Our antibody covers a mostly helical patch on a carrier domain-containing protein from Streptomyces, where exposed leucines and valines lie among aspartates, arginines and short loops.

Here is the target: MTREAVLAELEIRVRTVLGTRVGPELARDLPADARFDEIGIDSLDVVLVLAELEQRDAANTLTGKDLREAADCIDSLVRHLAERHG

And here is the starting antibody Fv: VH: QVQLVQSGAEVKKPGSSVKVSCKASGGSFSRYAISWVRQAPGQGLEWMGGIISIVGFTNYAQKFQGRVTITADESTSTAYMELSSLRSEDTAVYYCARTTEFKPGGVSRSHGAFGIWGQGTTVTVSS VL: QSALTQPASVSASPGQSITISCTGTSSDVALFNRISWYQQHPGKAPKLLIFDVSKRPSGVSHRFSGSKSGNTASLTISGLQAEDEADYYCSSGDVLTPAVFGTGTKVTVL

Co-folded model of the target and the binder:
Amino acid sequence: MTREAVLAELEIRVRTVLGTRVGPELARDLPADARFDEIGIDSLDVVLVLAELEQRDAANTLTGKDLREAADCIDSLVRHLAERHG
Amino acid sequence: QVQLVQSGAEVKKPGSSVKVSCKASGGSFSRYAISWVRQAPGQGLEWMGGIISIVGFTNYAQKFQGRVTITADESTSTAYMELSSLRSEDTAVYYCARTTEFKPGGVSRSHGAFGIWGQGTTVTVSS
Amino acid sequence: QSALTQPASVSASPGQSITISCTGTSSDVALFNRISWYQQHPGKAPKLLIFDVSKRPSGVSHRFSGSKSGNTASLTISGLQAEDEADYYCSSGDVLTPAVFGTGTKVTVL
């Protein structure tokens, strides 16, 4: 599977989970490079999306580094997940 | 009506540790970020770190990395902040604070800010 | 140092309007919308007044308004009242990222 195909599949998954937080219409229509801070998506939303998608347990998975890499937009969230999906 | 109630004032010696508790009541605990903010006498506010207990996420200000540990106990709805290797400049009021949400159009959205605060815990570090 | 700069104090008479400035970098202010304002009375915890630059939580008086232009965010208090005498802090950041707080402004009602 090409990197482009992996990113496209991850974007679909990200938008699905994000939609459970912010509503499916916003999650479907938001441009992948739109900044979360301009539309009211915060670091709590991002952490909960990451936790759902990576299925990390409470003891040992998400860190402040994960948040710094993922928190800007859908593209950053997708790229973060792709790097960990190795 | 969520309330955050903190443990009482502490007097500590330099080089020791302090652990402050923050008990949430009147609402959900584990799905919200609980953060710690301190205020030295006559000074401003300084973010130390935060936790979301349901997923075990913590994040710390770089200044406190290695000295601060934030934990939570979901069964008692209590967050803890422990600061080690205390110095006199750690004399401050320590607050816990929580996010709040609102529902524009029926979907929960975060204020992205600290809408609920504990009463504060004074920690005095002196020899 | 990445503190947001506020004036140390502002004074006005009851009924007047005041504006408190909060100046930072472009990344903290001009290009970022998670900007909040807090009121703190002596001996009390801070209270959230404004989030996302200009929005008020439920229960906060319409006398408080927020805005930004360039690298400066502003809190305006209209119809100043005695209970508005407090310290005011701006903040840039959200609840799980390192918040940058302003230096604080003491408001005195004359």
């Amino acid at each position: 599977m090409t990197r482009e195909a992996v990113l496209a599949e991850l974007e679909i998954r990200v938008r699905t989970v994000l939609g459970t937080r912010v509503g499916p219409e916003l999650a479907r229509d938001l441009p992948a490079d739109a900044r979360f801070d301009e539309i009211g998506i915060d670091s709590l939303d991002v952490v909960l999306v990451l936790a759902e998608l990576e299925q990390r347990d409470a003891a040992n998975t998400l860190t402040g580094k994960d948040l710094r890499e993922a928190a800007d937009c859908i593209d950053s969230l997708v790229r973060h997940l792709a790097e960990r999906h190795g | 009506q969520v309330q955050l109630v903190q443990s009482g004032a502490e007097v500590k010696k330099p080089g020791s540790s302090v652990k402050v508790s923050c008990k949430a009541s009147g609402g959900s605990f584990s799905r919200y970020a609980i953060s710690w903010v301190r205020q030295a006498p006559g000074q401003g506010l300084e973010w130390m770190g935060g936790i979301i207990s349901i997923v075990g996420f913590t994040n710390y200000a770089q200044k406190f990395q290695g000295r601060v540990t934030i934990t939570a106990d979901e069964s008692t709805s209590t967050a803890y902040m422990e600061l080690s290797s205390l110095r006199s400049e750690d004399t401050a009021v320590y607050y816990c604070a929580r996010t709040t949400e609102f529902k524009p159009g029926g979907v929960s959205r975060s204020h992205g800010a600290f809408g609920i605060w504990g009463q504060g815990t004074t920690v005095t570090v002196s020899s | 140092q990445s503190a947001l700069t506020q004036p140390a104090s502002v004074s006005a008479s009851p009924g007047q309007s005041i504006t408190i400035s909060c100046t930072g970098t472009s990344s903290d202010v001009a290009l970022f919308n998670r900007i909040s304002w807090y009121q703190q009375h002596p001996g009390k915890a801070p209270k959230l007044l404004i989030f996302d630059v200009s929005k008020r939580p439920s229960g906060v008086s319409h006398r408080f308004s927020g805005s930004k232009s360039g690298n400066t965010a502003s809190l305006t208090i209209s119809g100043l009242q005695a209970e508005d005498e407090a310290d005011y802090y701006c903040s840039s950041g959200d609840v799980l990222t390192p918040a940058v707080f302003g230096t604080g402004t003491k408001v005195t009602v004359l």

Numbering runs sequentially along each chain. Every structure and every change in binding is a computed prediction, with nothing measured.

We begin with asparagine in place of heavy-chain Arg31, whose positive charge sits near the target's Arg21. This variant is predicted to engage the target about as strongly as the baseline, our best design so far. Asparagine grazes target Leu44 and Leu48, and the repulsion it removes was probably minor. We keep the starting design.

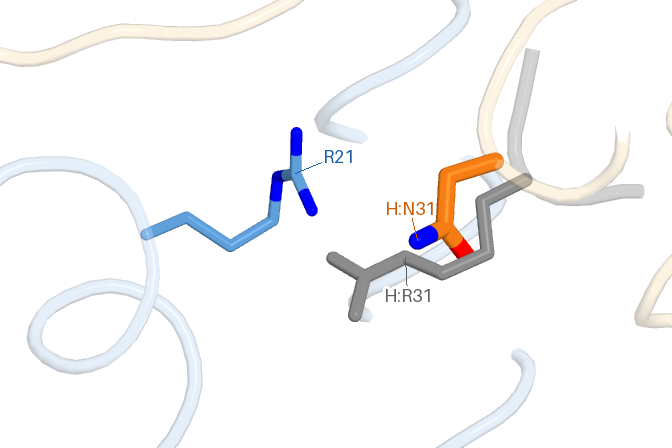
Asparagine (orange) in place of heavy-chain Arg31 (gray), with target Arg21 in blue. Throughout, dashed lines are the polar contacts of just the one model drawn; the text goes by what most predictions agree on, which may be fewer bonds.

Next comes histidine in place of heavy-chain Gly112, which skims target Asp42 from CDR-H3. The modelled interface is plausibly as stable as before, so the baseline stands. The histidine's backbone hydrogen-bonds to Asp42, but the pose shifts and heavy-chain Phe57 loses hydrophobic contacts, perhaps cancelling the gain.

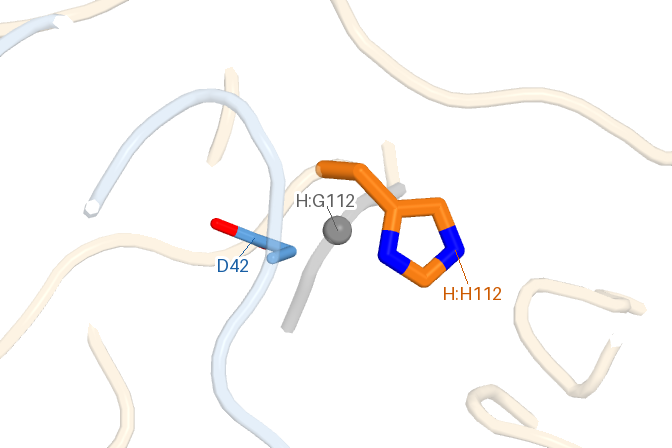
Histidine in place of heavy-chain Gly112 near target Asp42, with the old binder laid onto the new pose.

Now consider methionine in place of heavy-chain Ile52, a CDR-H2 residue resting against target Leu44 and Val47. If we introduce it, binding is expected to weaken. No reliable pose emerges, so we can only suspect that the stiffer, branched isoleucine fits better. It stays.

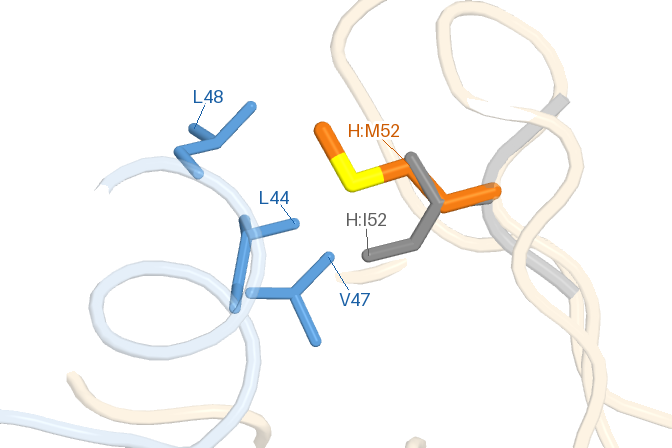
Methionine in place of heavy-chain Ile52, with target Leu44, Val47 and Leu48.

This step combines heavy-chain mutations: asparagine in place of Arg31, isoleucine in place of Tyr32 and serine in place of Gly112. The arginine neighbours target Arg21, the tyrosine has no steady contact, and the glycine skims Asp42. Predicted affinity turns out higher, and all three enter the baseline. Ser112 nestles against Asp42 and bonds to it through its own backbone. A small polar residue may suit that spot, though we cannot separate its share from the others'.

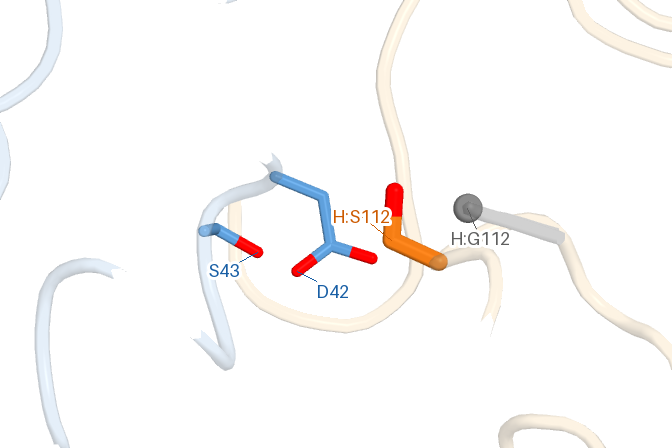
Serine in place of heavy-chain Gly112, with target Asp42 and Ser43.

We move to methionine in place of light-chain Arg34 and threonine in place of light-chain Asp94. The arginine hydrogen-bonds to the target backbone at Asp37 and Ile41 and lies against Asp37 and Asp42; the aspartate bonds to target Ser43. In brief, the pair seems to hurt predicted binding badly, and we drop it. The pose is uncertain, but losing hydrogen bonds and a positive charge beside acidic residues is a plausible cause.

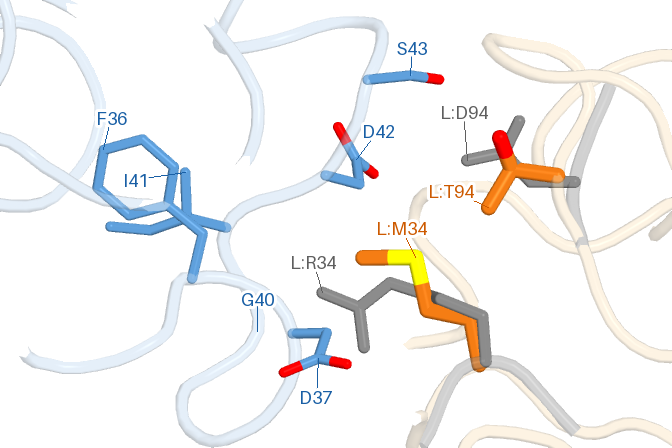
Methionine and threonine in place of light-chain Arg34 and Asp94, laid onto the earlier pose beside target Asp37, Ile41, Asp42 and Ser43.

Now take tyrosine in place of both heavy-chain Phe102 and light-chain Gly93, neither in steady contact with the target. This variant is predicted to engage more strongly than the baseline, and replaces it. The tyrosines make no steady contact either, so the effect may be indirect, through loop shape. Heavy-chain Asn31 gains target Leu48, Ile54 gains Ala51, and Val55 trades Ala51 for Val47, while Phe57 loses some packing.

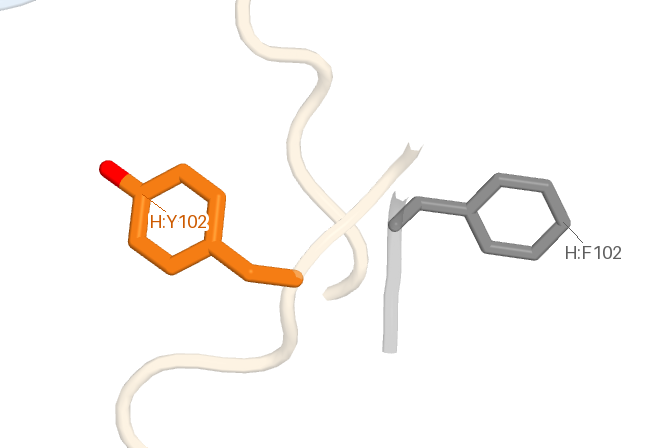
Tyrosine in place of heavy-chain Phe102, with no target residue close enough to draw.

Then comes serine in place of heavy-chain His111, which only brushes target Asp42. The modelled interface is plausibly more stable, so we carry serine forward. It brushes Asp42 just as lightly, and the contacts don't explain the gain.

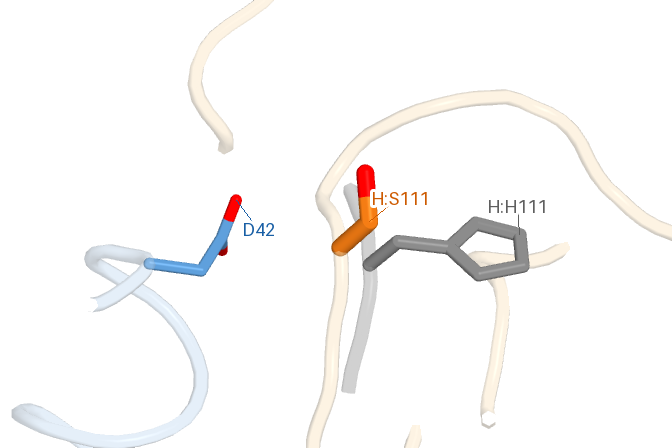
Serine in place of heavy-chain His111, with target Asp42.

What about glutamine in place of light-chain Leu96? This CDR-L3 leucine lies against target Ser43, Val47, Leu67 and Arg68. If we make the mutation, binding is expected to weaken, so leucine stays. Glutamine bonds to Ser43 and keeps Leu67, but gives up Val47 and Arg68. The hydrogen bond apparently cannot repay the lost packing.

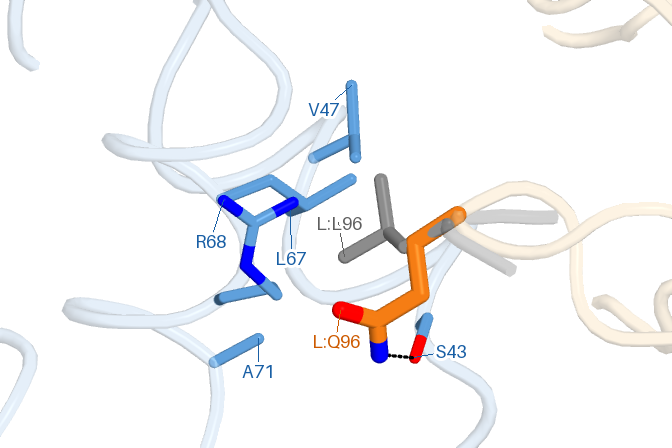
Glutamine in place of light-chain Leu96, with target Ser43, Val47, Leu67 and Arg68.

Back in CDR-H3, we try asparagine in place of heavy-chain Arg109, which leans on target Val22 and bonds to the backbone of Gly40. Computed affinity turns out lower, and we keep arginine. Asparagine's backbone bonds to target Arg21 and Asp45, but heavy-chain Val107 loses Val22 and Gly23. Arginine's reach may help hold the loop in position.

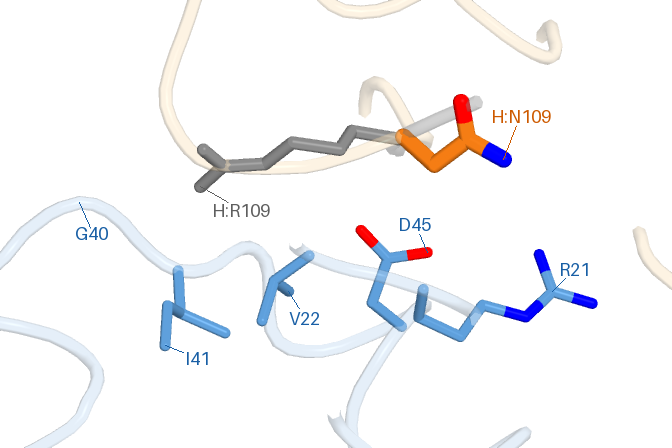
Asparagine in place of heavy-chain Arg109, with target Arg21, Val22, Gly40 and Asp45.

Nearby, we put threonine in place of heavy-chain Val107, which rests on target Val22 and Gly23. At a glance, the prediction seems binding-neutral, leaving the baseline alone. Threonine merely grazes Arg21 and Gly23, suggesting that valine's packing contributes little.

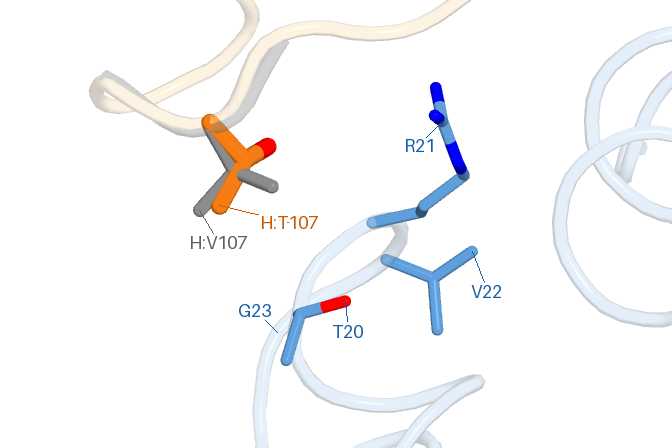
Threonine in place of heavy-chain Val107, with target Arg21, Val22 and Gly23.

The next step puts tyrosine in place of heavy-chain Asn31, which touches target Leu48 from CDR-H1. The variant is predicted to engage about as strongly as the baseline, so asparagine remains. Tyrosine touches the same leucine, and the position looks tolerant of very different side chains.

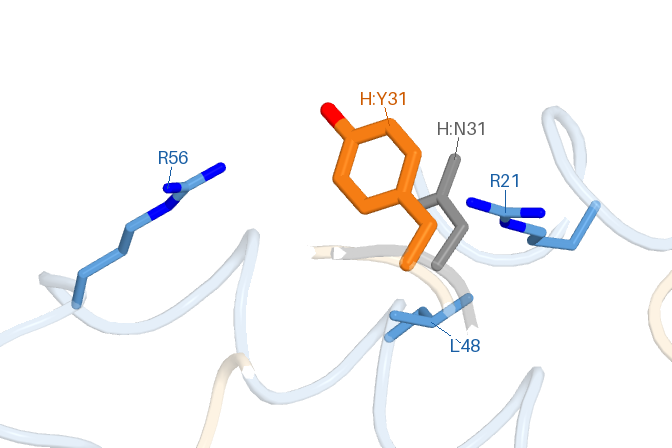
Tyrosine in place of heavy-chain Asn31, with target Arg21, Leu48 and Arg56.

Now we combine leucine in place of heavy-chain Ile54, threonine in place of heavy-chain Ser112 and alanine in place of light-chain Leu96. On the target, Ile54 touches Ala51, Ser112 bonds to Asp42 through backbone and side chain, and Leu96 spans Ser43, Val47, Leu67 and Arg68. The modelled interface is plausibly far less stable, and we discard the set. Leu54 turns to target Arg56, Thr112 touches Asp42 without bonding, and Ala96 keeps only Leu67 and Arg68. Lost bonds and thinner packing could both contribute.

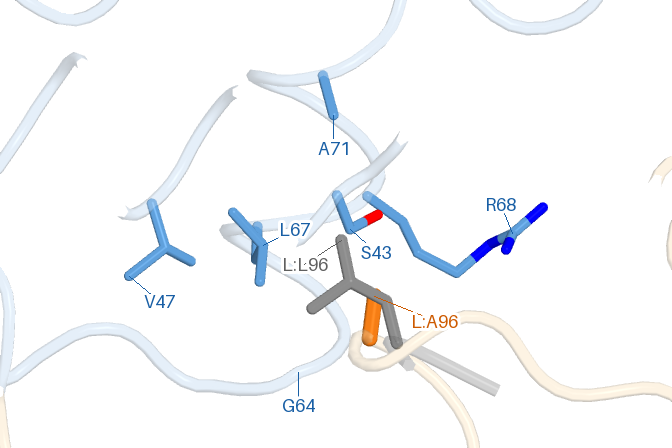
Alanine in place of light-chain Leu96, with target Ser43, Val47, Leu67 and Arg68.

In CDR-H2, consider valine in place of heavy-chain Phe57, whose ring lies on target Gly64 and Leu67. If we introduce it, binding is expected to improve, so it joins the baseline. Valine meets Thr63 and Leu67. Elsewhere, heavy-chain Ile54 gains Leu48 and heavy-chain Glu74, in the framework, forms a salt bridge with Arg56, although light-chain Leu96 loses Val47. The smaller side chain may let the heavy chain settle better.

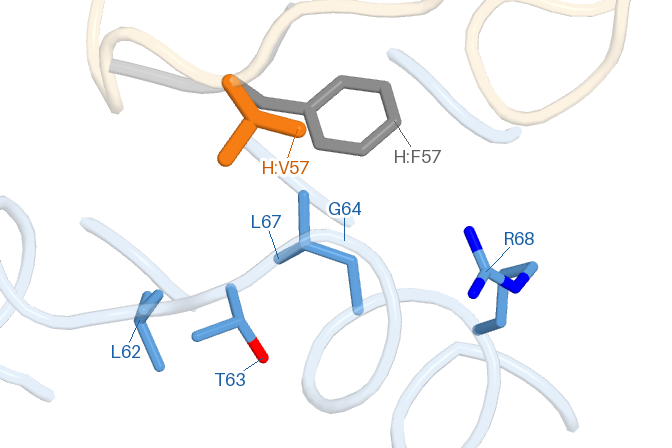
Valine in place of heavy-chain Phe57, with target Thr63, Gly64 and Leu67.

Another heavy-chain combination puts threonine in place of both Val107 and Ser110, and alanine in place of Gly115. Val107 rests on target Val22 and Gly23, Ser110 touches Leu44 and bonds to Asp45, and Gly115 has no steady contact. Predicted affinity turns out lower, so the baseline holds. Yet Thr107 bonds to the backbone of target Arg21, Thr110 adds contacts with Asp45, and heavy-chain Arg109 gains a salt bridge to Asp45. These contacts leave the loss unexplained.

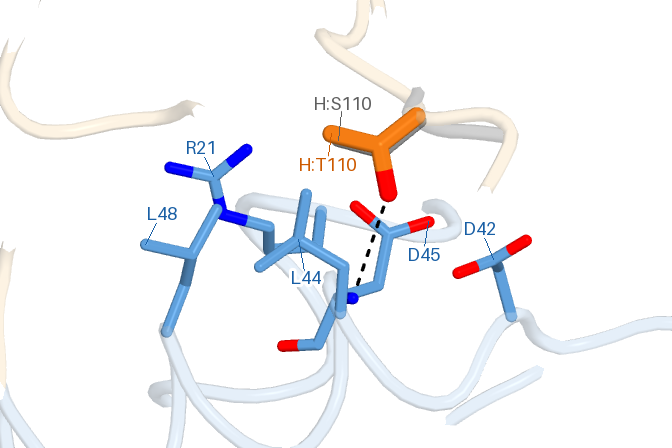
Threonine in place of heavy-chain Ser110, with target Leu44 and Asp45.

We turn to phenylalanine in place of light-chain Leu96, which now touches target Ser43, Leu67 and Arg68. In short, it seems to hurt predicted binding, and we keep leucine. The ring retains those contacts and adds Val47 and Ala71, so shape may matter more here than coverage.

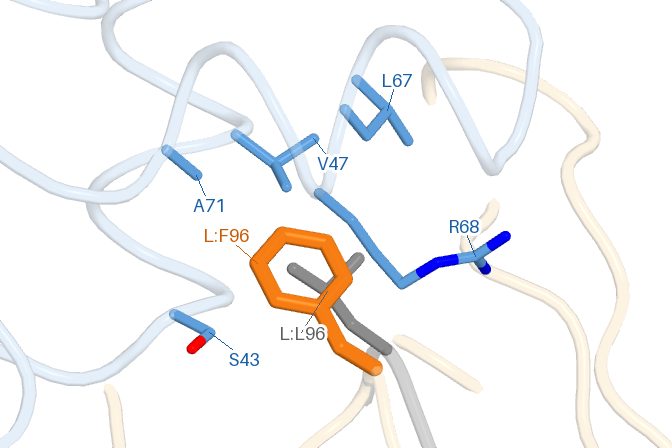
Phenylalanine in place of light-chain Leu96, with target Ser43, Val47, Leu67, Arg68 and Ala71.

Our best design therefore carries heavy-chain Asn31, Ile32, Val57, Tyr102, Ser111 and Ser112, with light-chain Tyr93, and is predicted to bind far better than the start, with a confidently modelled interface.

Here is its sequence: VH: QVQLVQSGAEVKKPGSSVKVSCKASGGSFSNIAISWVRQAPGQGLEWMGGIISIVGVTNYAQKFQGRVTITADESTSTAYMELSSLRSEDTAVYYCARTTEYKPGGVSRSSSAFGIWGQGTTVTVSS VL: QSALTQPASVSASPGQSITISCTGTSSDVALFNRISWYQQHPGKAPKLLIFDVSKRPSGVSHRFSGSKSGNTASLTISGLQAEDEADYYCSSYDVLTPAVFGTGTKVTVL

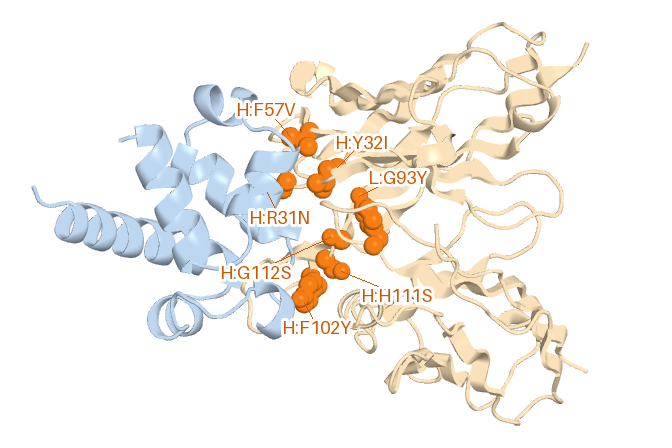
The final complex, with the target pale blue, the binder pale orange and the changed side chains as orange spheres.

So what does this target want? The predictions favor small polar side chains facing its Asp42 and Asp45, supplied by heavy-chain Ser112 and Ser110, with another serine between them. Along its hydrophobic helices, they favor branched aliphatic residues: heavy-chain Ile52, Ile54, Val55 and Val57, and light-chain Leu96. They also favor keeping heavy-chain Arg109 for its reach, and light-chain Arg34 and Asp94, though those two are tested only together. Heavy-chain positions 31 and 107 allow some freedom. Avoid methionine at heavy-chain 52 and glutamine or phenylalanine at light-chain 96, and don't assume that extra contacts mean stronger predicted binding.